Q: The target is a PASTA domain-containing protein from Actinomycetota: MRRILMLLALCAVLAGCGGTYNPPAVPAATPTSPSALTVPDEVGKNAAVALDELHKLGFTNVDLGTVDGHEVVILPQNWTVRTQSAAPGTRLAGAAKIVLGCARNG

The starting nanobody, numbered sequentially along the chain, is: QVQLVESGGGSVQAGGSLRLSCAASGNISSIYLMGWFRQAPGKEREGVAALDSRDGSTYYADSVKGRFTVSLDNAKNTVYLQMNSLKPEDTALYYCAAKARYGGSGYFLPGYIDYWGQGTQVTVSA

Co-folded model of the target and the binder:
Amino acid sequence: MRRILMLLALCAVLAGCGGTYNPPAVPAATPTSPSALTVPDEVGKNAAVALDELHKLGFTNVDLGTVDGHEVVILPQNWTVRTQSAAPGTRLAGAAKIVLGCARNG
Amino acid sequence: QVQLVESGGGSVQAGGSLRLSCAASGNISSIYLMGWFRQAPGKEREGVAALDSRDGSTYYADSVKGRFTVSLDNAKNTVYLQMNSLKPEDTALYYCAAKARYGGSGYFLPGYIDYWGQGTQVTVSA
């Protein structure tokens, strides 16, 4: 009984791991946007400059927030980037959202 | 479908004043943010002042705060820029600009402007 059970368990394990009928590997990753873009480092830059640089690279979905949470950025040249939602070097689709957290210049 | 026509530009000595006008016509019901940009020779176009017609809020470039005032005459659909204590650094081509409320971010930057005027020259001599 113990030896027959071990043989059946080994056959079941071998059938599951035997390789003859191993299913294909997980499919290749789903394609992203036609061109993935590399996020630059915008922290410390003027917010108008940062927005312009991101747009010139092809990012189309960039938002400016405020670090205090109470103001709206209307004239970005009056603001400095303090944080960014995607780390420098991250690969994102051009339509992916990037949030820059900003503080007023002086 | 929207036309913006500037007027009031000219030459003035430093310390002087000018008032720019921008009359809006056409399908203006969607316009909520109006104001002014300027471009000096060899420089990029920069925002100067903006007014949100929904609540009357005004926004100014730091370089013009306390000297320039943006205002709106709703009856005439005209935005004004009163420029006082003018400096030679204020010399530029001044453009009226407008944003519609049908989407996008509310940033007053050239790439986010829906309608532009033709520009009016302001020259401030020392």

A: Every structure and outcome here is a computed prediction, not a laboratory measurement.

Q: What does changing the binder's tyrosine 107 to aspartate do?

A: It is predicted to be strongly deleterious. In CDR3, Tyr107 rests against target Leu51, Leu64, Val73 and Pro76 and hydrogen-bonds to the Leu64 backbone. Aspartate leaves no reliable pose, probably because a small, charged group suits this hydrophobic patch poorly.

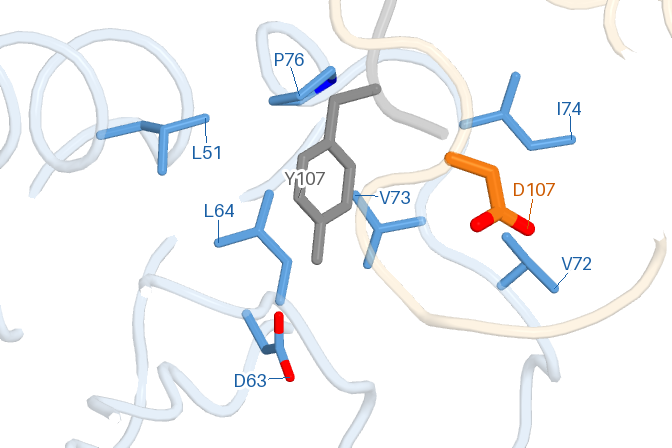
Tyrosine 107 to aspartate, with the old side chain gray, the new one orange, and target residues including Leu51, Leu64 and Pro76 blue. The close-ups each come from a single predicted structure, whose polar contacts are dashed; the text counts only contacts that most of the models share.

Q: And tyrosine 59 to leucine with tyrosine 112 to asparagine?

A: This variant is also predicted to be strongly deleterious. Tyr59, in CDR2, lies against target Ile74 and Leu75, while Tyr112, in CDR3, grazes Leu51. The new binding geometry is uncertain, and neither substitution can be blamed alone.

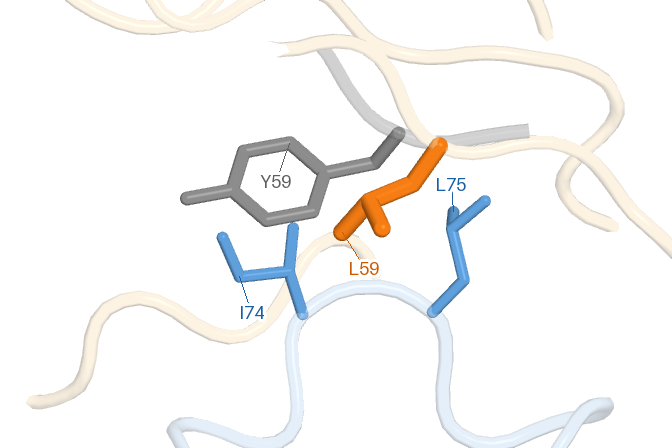
Tyrosine 59 to leucine, beside target Ile74 and Leu75.

Q: What about tyrosines 59, 107 and 112 all to phenylalanine?

A: The prediction is deleterious. Phe59 keeps its packing, but Phe107 loses target Val73 and the bond to the Leu64 backbone, and Phe112 makes no lasting contact. The missing hydroxyl at 107 may contribute.

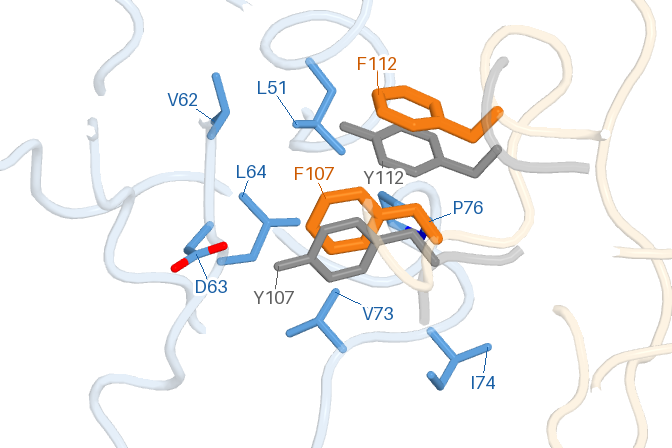
Tyrosines 107 and 112 to phenylalanine, with target Leu51, Leu64 and Pro76.

Q: Tyrosine 107 to phenylalanine with phenylalanine 108 to tyrosine?

A: A strongly deleterious effect is predicted. Phe108 pairs its backbone with target Ile74 and leans on Ile74 and Leu75. With the hydroxyl moved from one ring to the next, the binder cannot be placed reliably, so contacts cannot identify the cause.

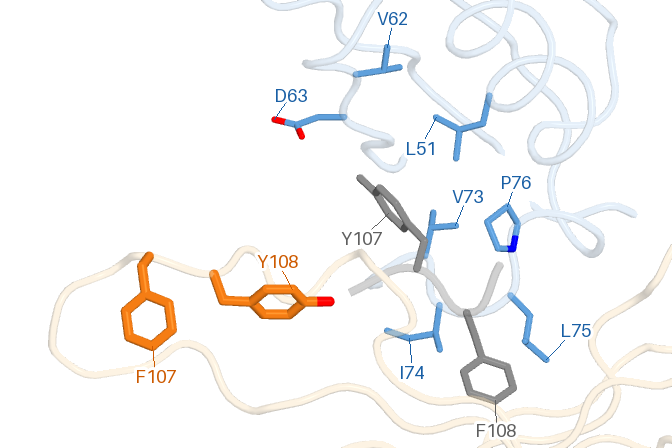
Tyrosine 107 to phenylalanine and phenylalanine 108 to tyrosine, overlaid on the parent's pose near target Ile74, Leu75 and Pro76.

Q: How about tyrosine 59 to phenylalanine, leucine 109 to phenylalanine and tyrosine 112 to proline?

A: Together they are predicted to be strongly deleterious, with no dependable pose. Leu109 sits against target Ala48, Leu51 and Pro76. A ring might fit there less well, or proline might distort CDR3.

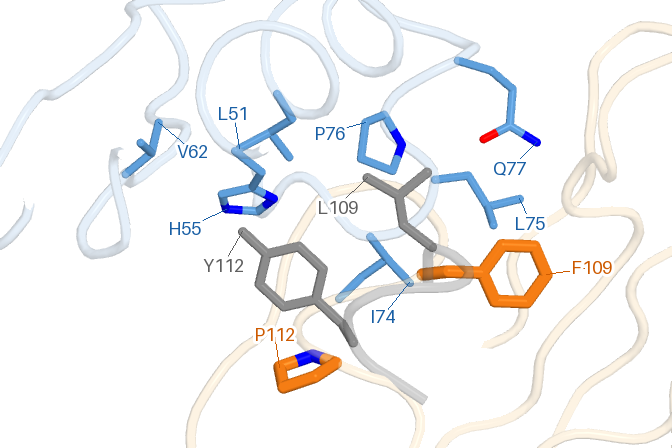
Leucine 109 to phenylalanine and tyrosine 112 to proline, overlaid on the parent's pose near target Leu51, His55 and Pro76.

Q: Phenylalanine 108 to isoleucine, leucine 109 to tyrosine and tyrosine 112 to asparagine?

A: That is predicted to be deleterious. Ile108 keeps the backbone bond to target Ile74 but stops packing against it. Tyr109 trades target Ala48 and Pro76 for a hydrogen bond to His55, and Asn112 has no stable partner. Binder Tyr107 also switches its backbone partner from Leu64 to Val62.

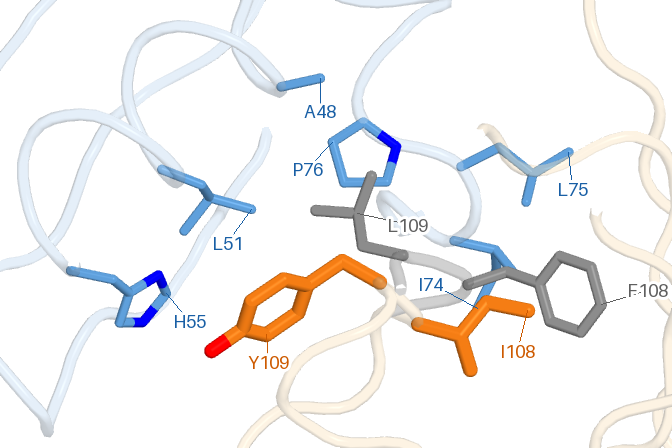
Phenylalanine 108 to isoleucine and leucine 109 to tyrosine, with target Leu51, His55 and Leu75.

Q: Glycine 106 to phenylalanine with tyrosine 107 to arginine?

A: The pair is predicted to be strongly deleterious, and no convincing pose emerges. Gly106 only brushes target Ile74; bringing charge into Tyr107's hydrophobic site is a plausible cause.

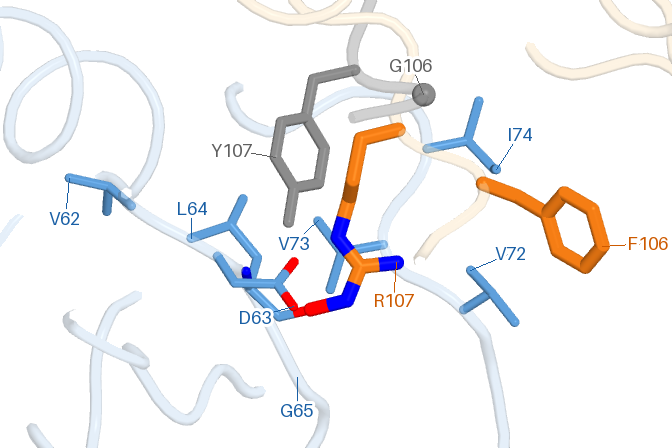
Glycine 106 to phenylalanine and tyrosine 107 to arginine, with target Leu64, Val73 and Ile74.

Q: Glycine 106 to lysine with glycine 111 to tyrosine?

A: This is predicted to be beneficial and becomes the parent sequence. Where the CDR3 glycines offer little contact, Lys106 lies against target Ile74 and Tyr111 against His55. Either addition could supply useful packing.

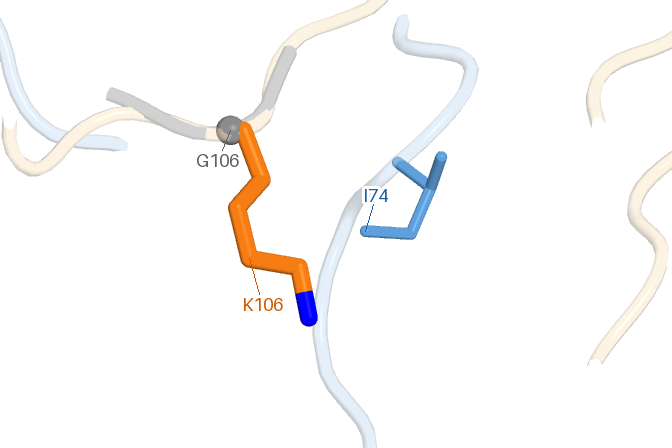
Glycine 106 to lysine, beside target Ile74.

Q: What does phenylalanine 108 to isoleucine do alone?

A: Its predicted effect is deleterious. The backbone bond and packing with target Ile74 and Leu75 persist, so the contacts do not explain the loss. Perhaps a ring covers them better.

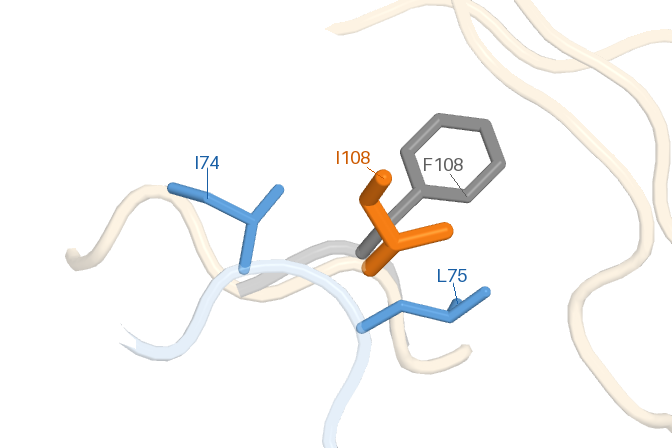
Phenylalanine 108 to isoleucine, with target Ile74 and Leu75.

Q: Lysine 106 to tryptophan, tyrosine 107 to isoleucine and leucine 109 to serine?

A: The combination is predicted to be neutral, so the parent sequence stays. Trp106 and Ser109 hardly reach the target, while Ile107 keeps much of the packing without the hydrogen bond. New contacts from binder Tyr111 to target Asp52, and Tyr112 to Leu51, may compensate.

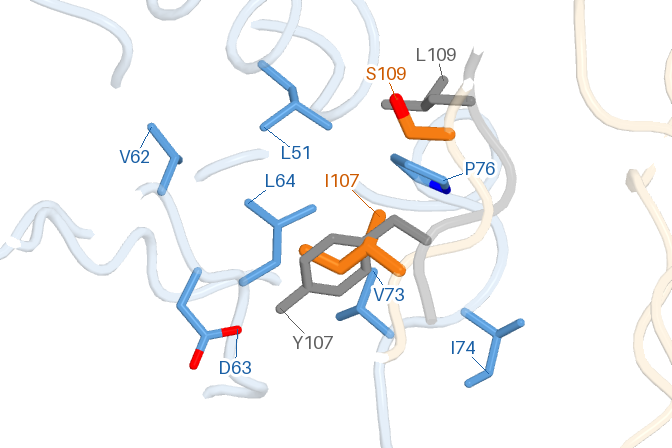
Tyrosine 107 to isoleucine and leucine 109 to serine, with target Leu51, Leu64 and Pro76.

Q: And serine 105 to lysine?

A: It is predicted to be beneficial and is carried forward. Serine, in CDR3, only skims target Asp63. Lysine forms a salt bridge with it, hydrogen-bonds to Asn61 and rests against Asn61 and Val62, suggesting that reach and positive charge help.

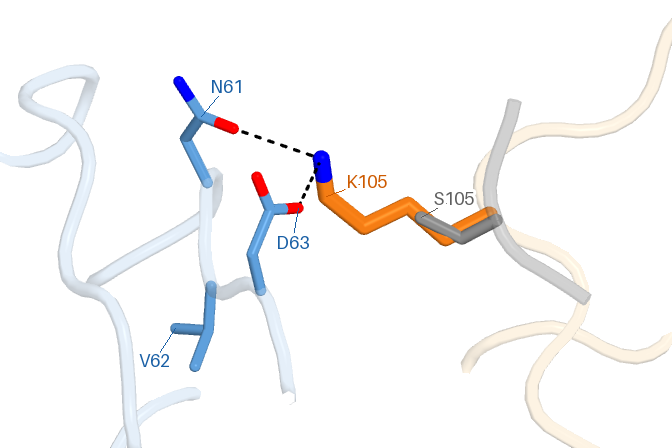
Serine 105 to lysine, with target Asn61, Val62 and Asp63.

Q: Lysines 105 and 106 to glycine, with tyrosine 107 to glutamine?

A: The prediction is strongly deleterious. The glycines give up the salt bridge to target Asp63 and packing against Ile74. Gln107 stays in the hydrophobic patch but bonds to the target's Val73 backbone instead of Leu64.

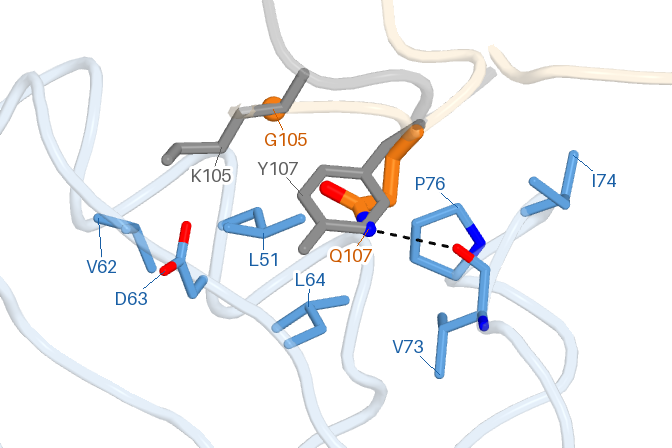
Lysine 105 to glycine and tyrosine 107 to glutamine, with target Asp63, Leu64 and Val73.

Q: What about leucine 109 to isoleucine?

A: This substitution is predicted to be neutral and is not kept. It retains target Leu51 and exchanges Ala48 for Pro76, apparently an even hydrophobic trade.

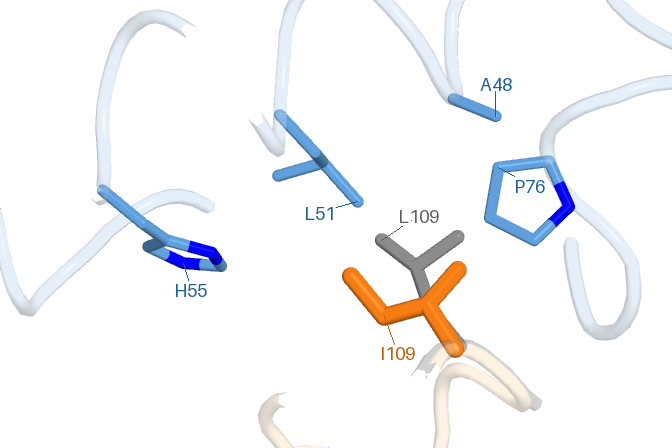
Leucine 109 to isoleucine, with target Ala48, Leu51 and Pro76.

Q: Tyrosine 107 to arginine by itself?

A: Alone, it is predicted to be strongly deleterious. Arginine still touches target Leu64 but loses the backbone bond, Val73 and Pro76, while binder Lys105 and Phe108 each shed packing. This supports the idea that the site disfavors charge.

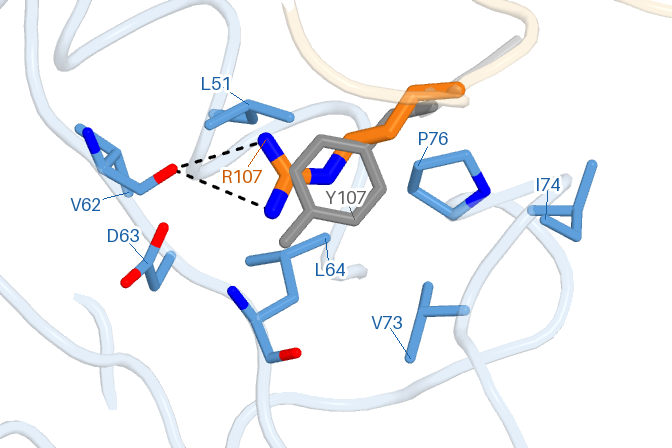
Tyrosine 107 to arginine, with target Leu64, Val73 and Pro76.

Q: And tyrosine 59 to arginine?

A: A deleterious effect is predicted. Packing against target Ile74 and Leu75 remains, so the contacts give no clear reason. Repulsion from target Arg104 is one possibility.

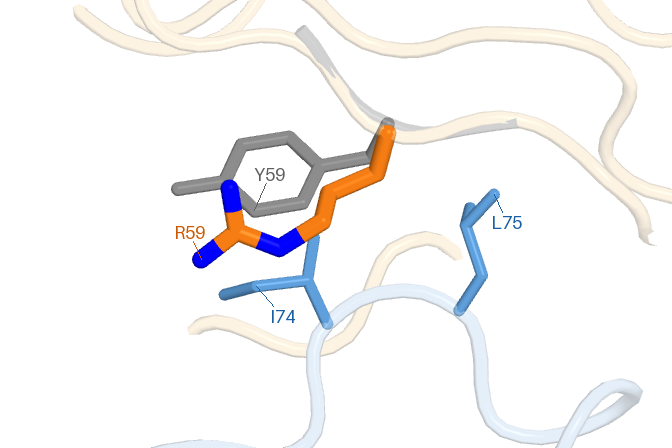
Tyrosine 59 to arginine, beside target Ile74 and Leu75.

Q: Tyrosine 107 to histidine, phenylalanine 108 to tryptophan and tyrosine 112 to arginine?

A: This variant is predicted to be strongly deleterious. His107 loses packing against target Val73 and Pro76, while Trp108 preserves the existing contacts. Arg112 leaves target His55 for a salt bridge with Asp63, possibly competing with binder Lys105, which loses packing.

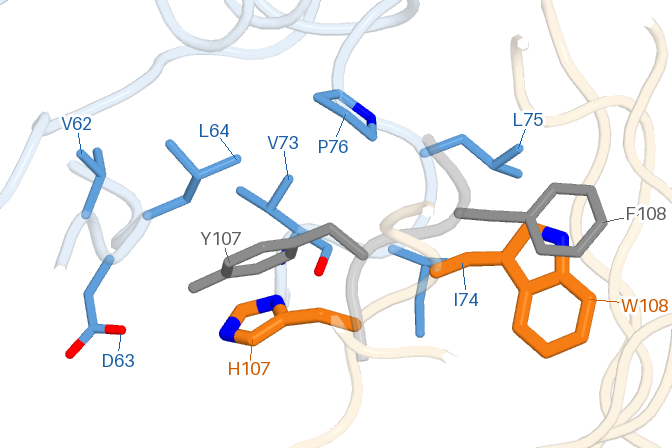
Tyrosine 107 to histidine and phenylalanine 108 to tryptophan, with target Leu64, Val73 and Ile74.

Q: How does tyrosine 112 to valine fare?

A: It is predicted to be neutral, and tyrosine stays. Valine gives up the hydrogen bond and packing with target His55, suggesting these are dispensable, though new contacts from binder Tyr107 may offset them.

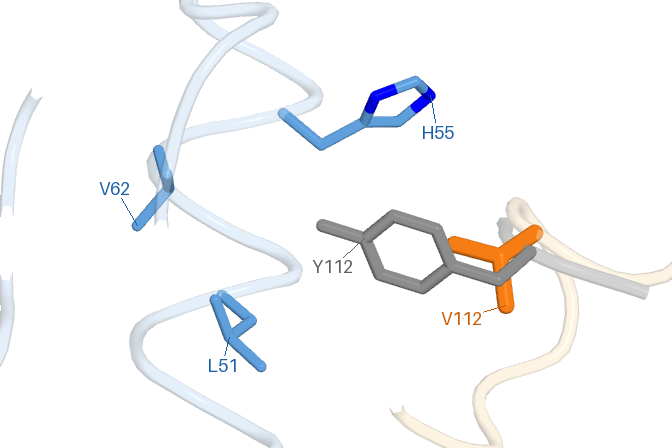
Tyrosine 112 to valine, with target Leu51, His55 and Val62.

Q: Tyrosine 59 to glutamate, lysine 106 to glycine and leucine 109 to arginine?

A: These are predicted to be beneficial together, giving a new parent sequence. Glu59 keeps the packing against target Ile74 and Leu75, hydrogen-bonds to their backbones and to Asn78 and Trp79, and forms a salt bridge with Arg104. Arg109 pairs with target Asp52. Complementary charges plausibly outweigh the contacts lost at binder Gly106 and Asp62, but no substitution is isolated.

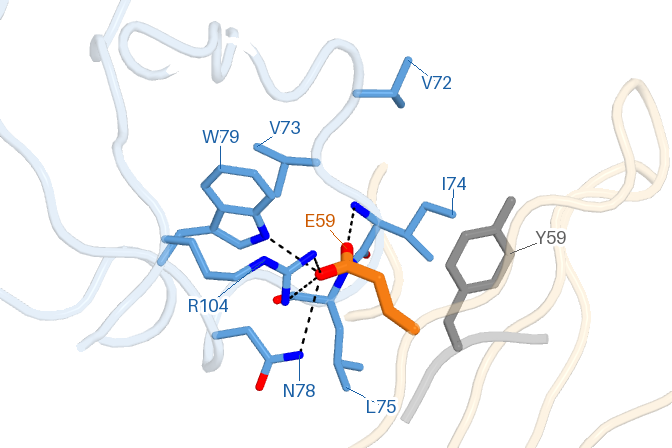
Tyrosine 59 to glutamate, with target Ile74, Leu75, Asn78, Trp79 and Arg104.

Q: Which design is best overall?

A: That variant, predicted to be far better than the start, with a confidently modelled interface. It carries Glu59, Lys105, Arg109 and Tyr111: QVQLVESGGGSVQAGGSLRLSCAASGNISSIYLMGWFRQAPGKEREGVAALDSRDGSTEYADSVKGRFTVSLDNAKNTVYLQMNSLKPEDTALYYCAAKARYGGKGYFRPYYIDYWGQGTQVTVSA

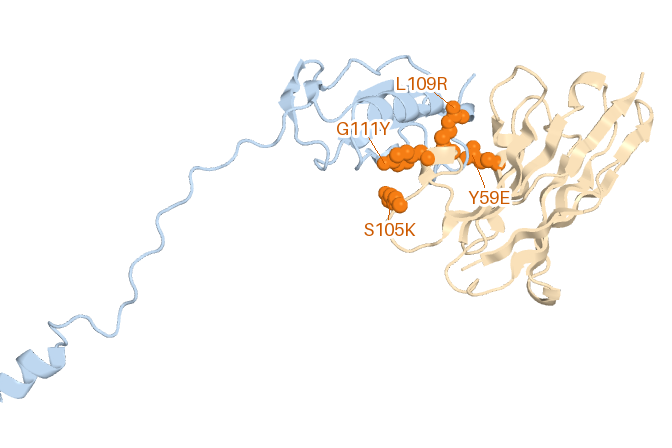
The final complex, with the target pale blue, the binder pale orange and side chains that differ from the start as orange spheres.

Q: What does this target want from a binder?

A: The predictions favor a hydrophobic center: binder Tyr107 against target Leu64, Val73 and Pro76, and Phe108 against Ile74 and Leu75, each also hydrogen-bonded to the target's backbone. Framework Gly47 and Tyr60 add backbone bonds to target Gln77 and Asn78.

Around that center, they favor Glu59 facing target Arg104, Arg109 facing Asp52 and Tyr111 against His55, although each is supported only in combination. Lysine at 105 helps alone, but its salt bridge to target Asp63 is not among the final contacts. Binder positions 106, 109 and 112 appear more tolerant.

The predictions argue against charge at 107 above all, and also against isoleucine at 108 and arginine at 59.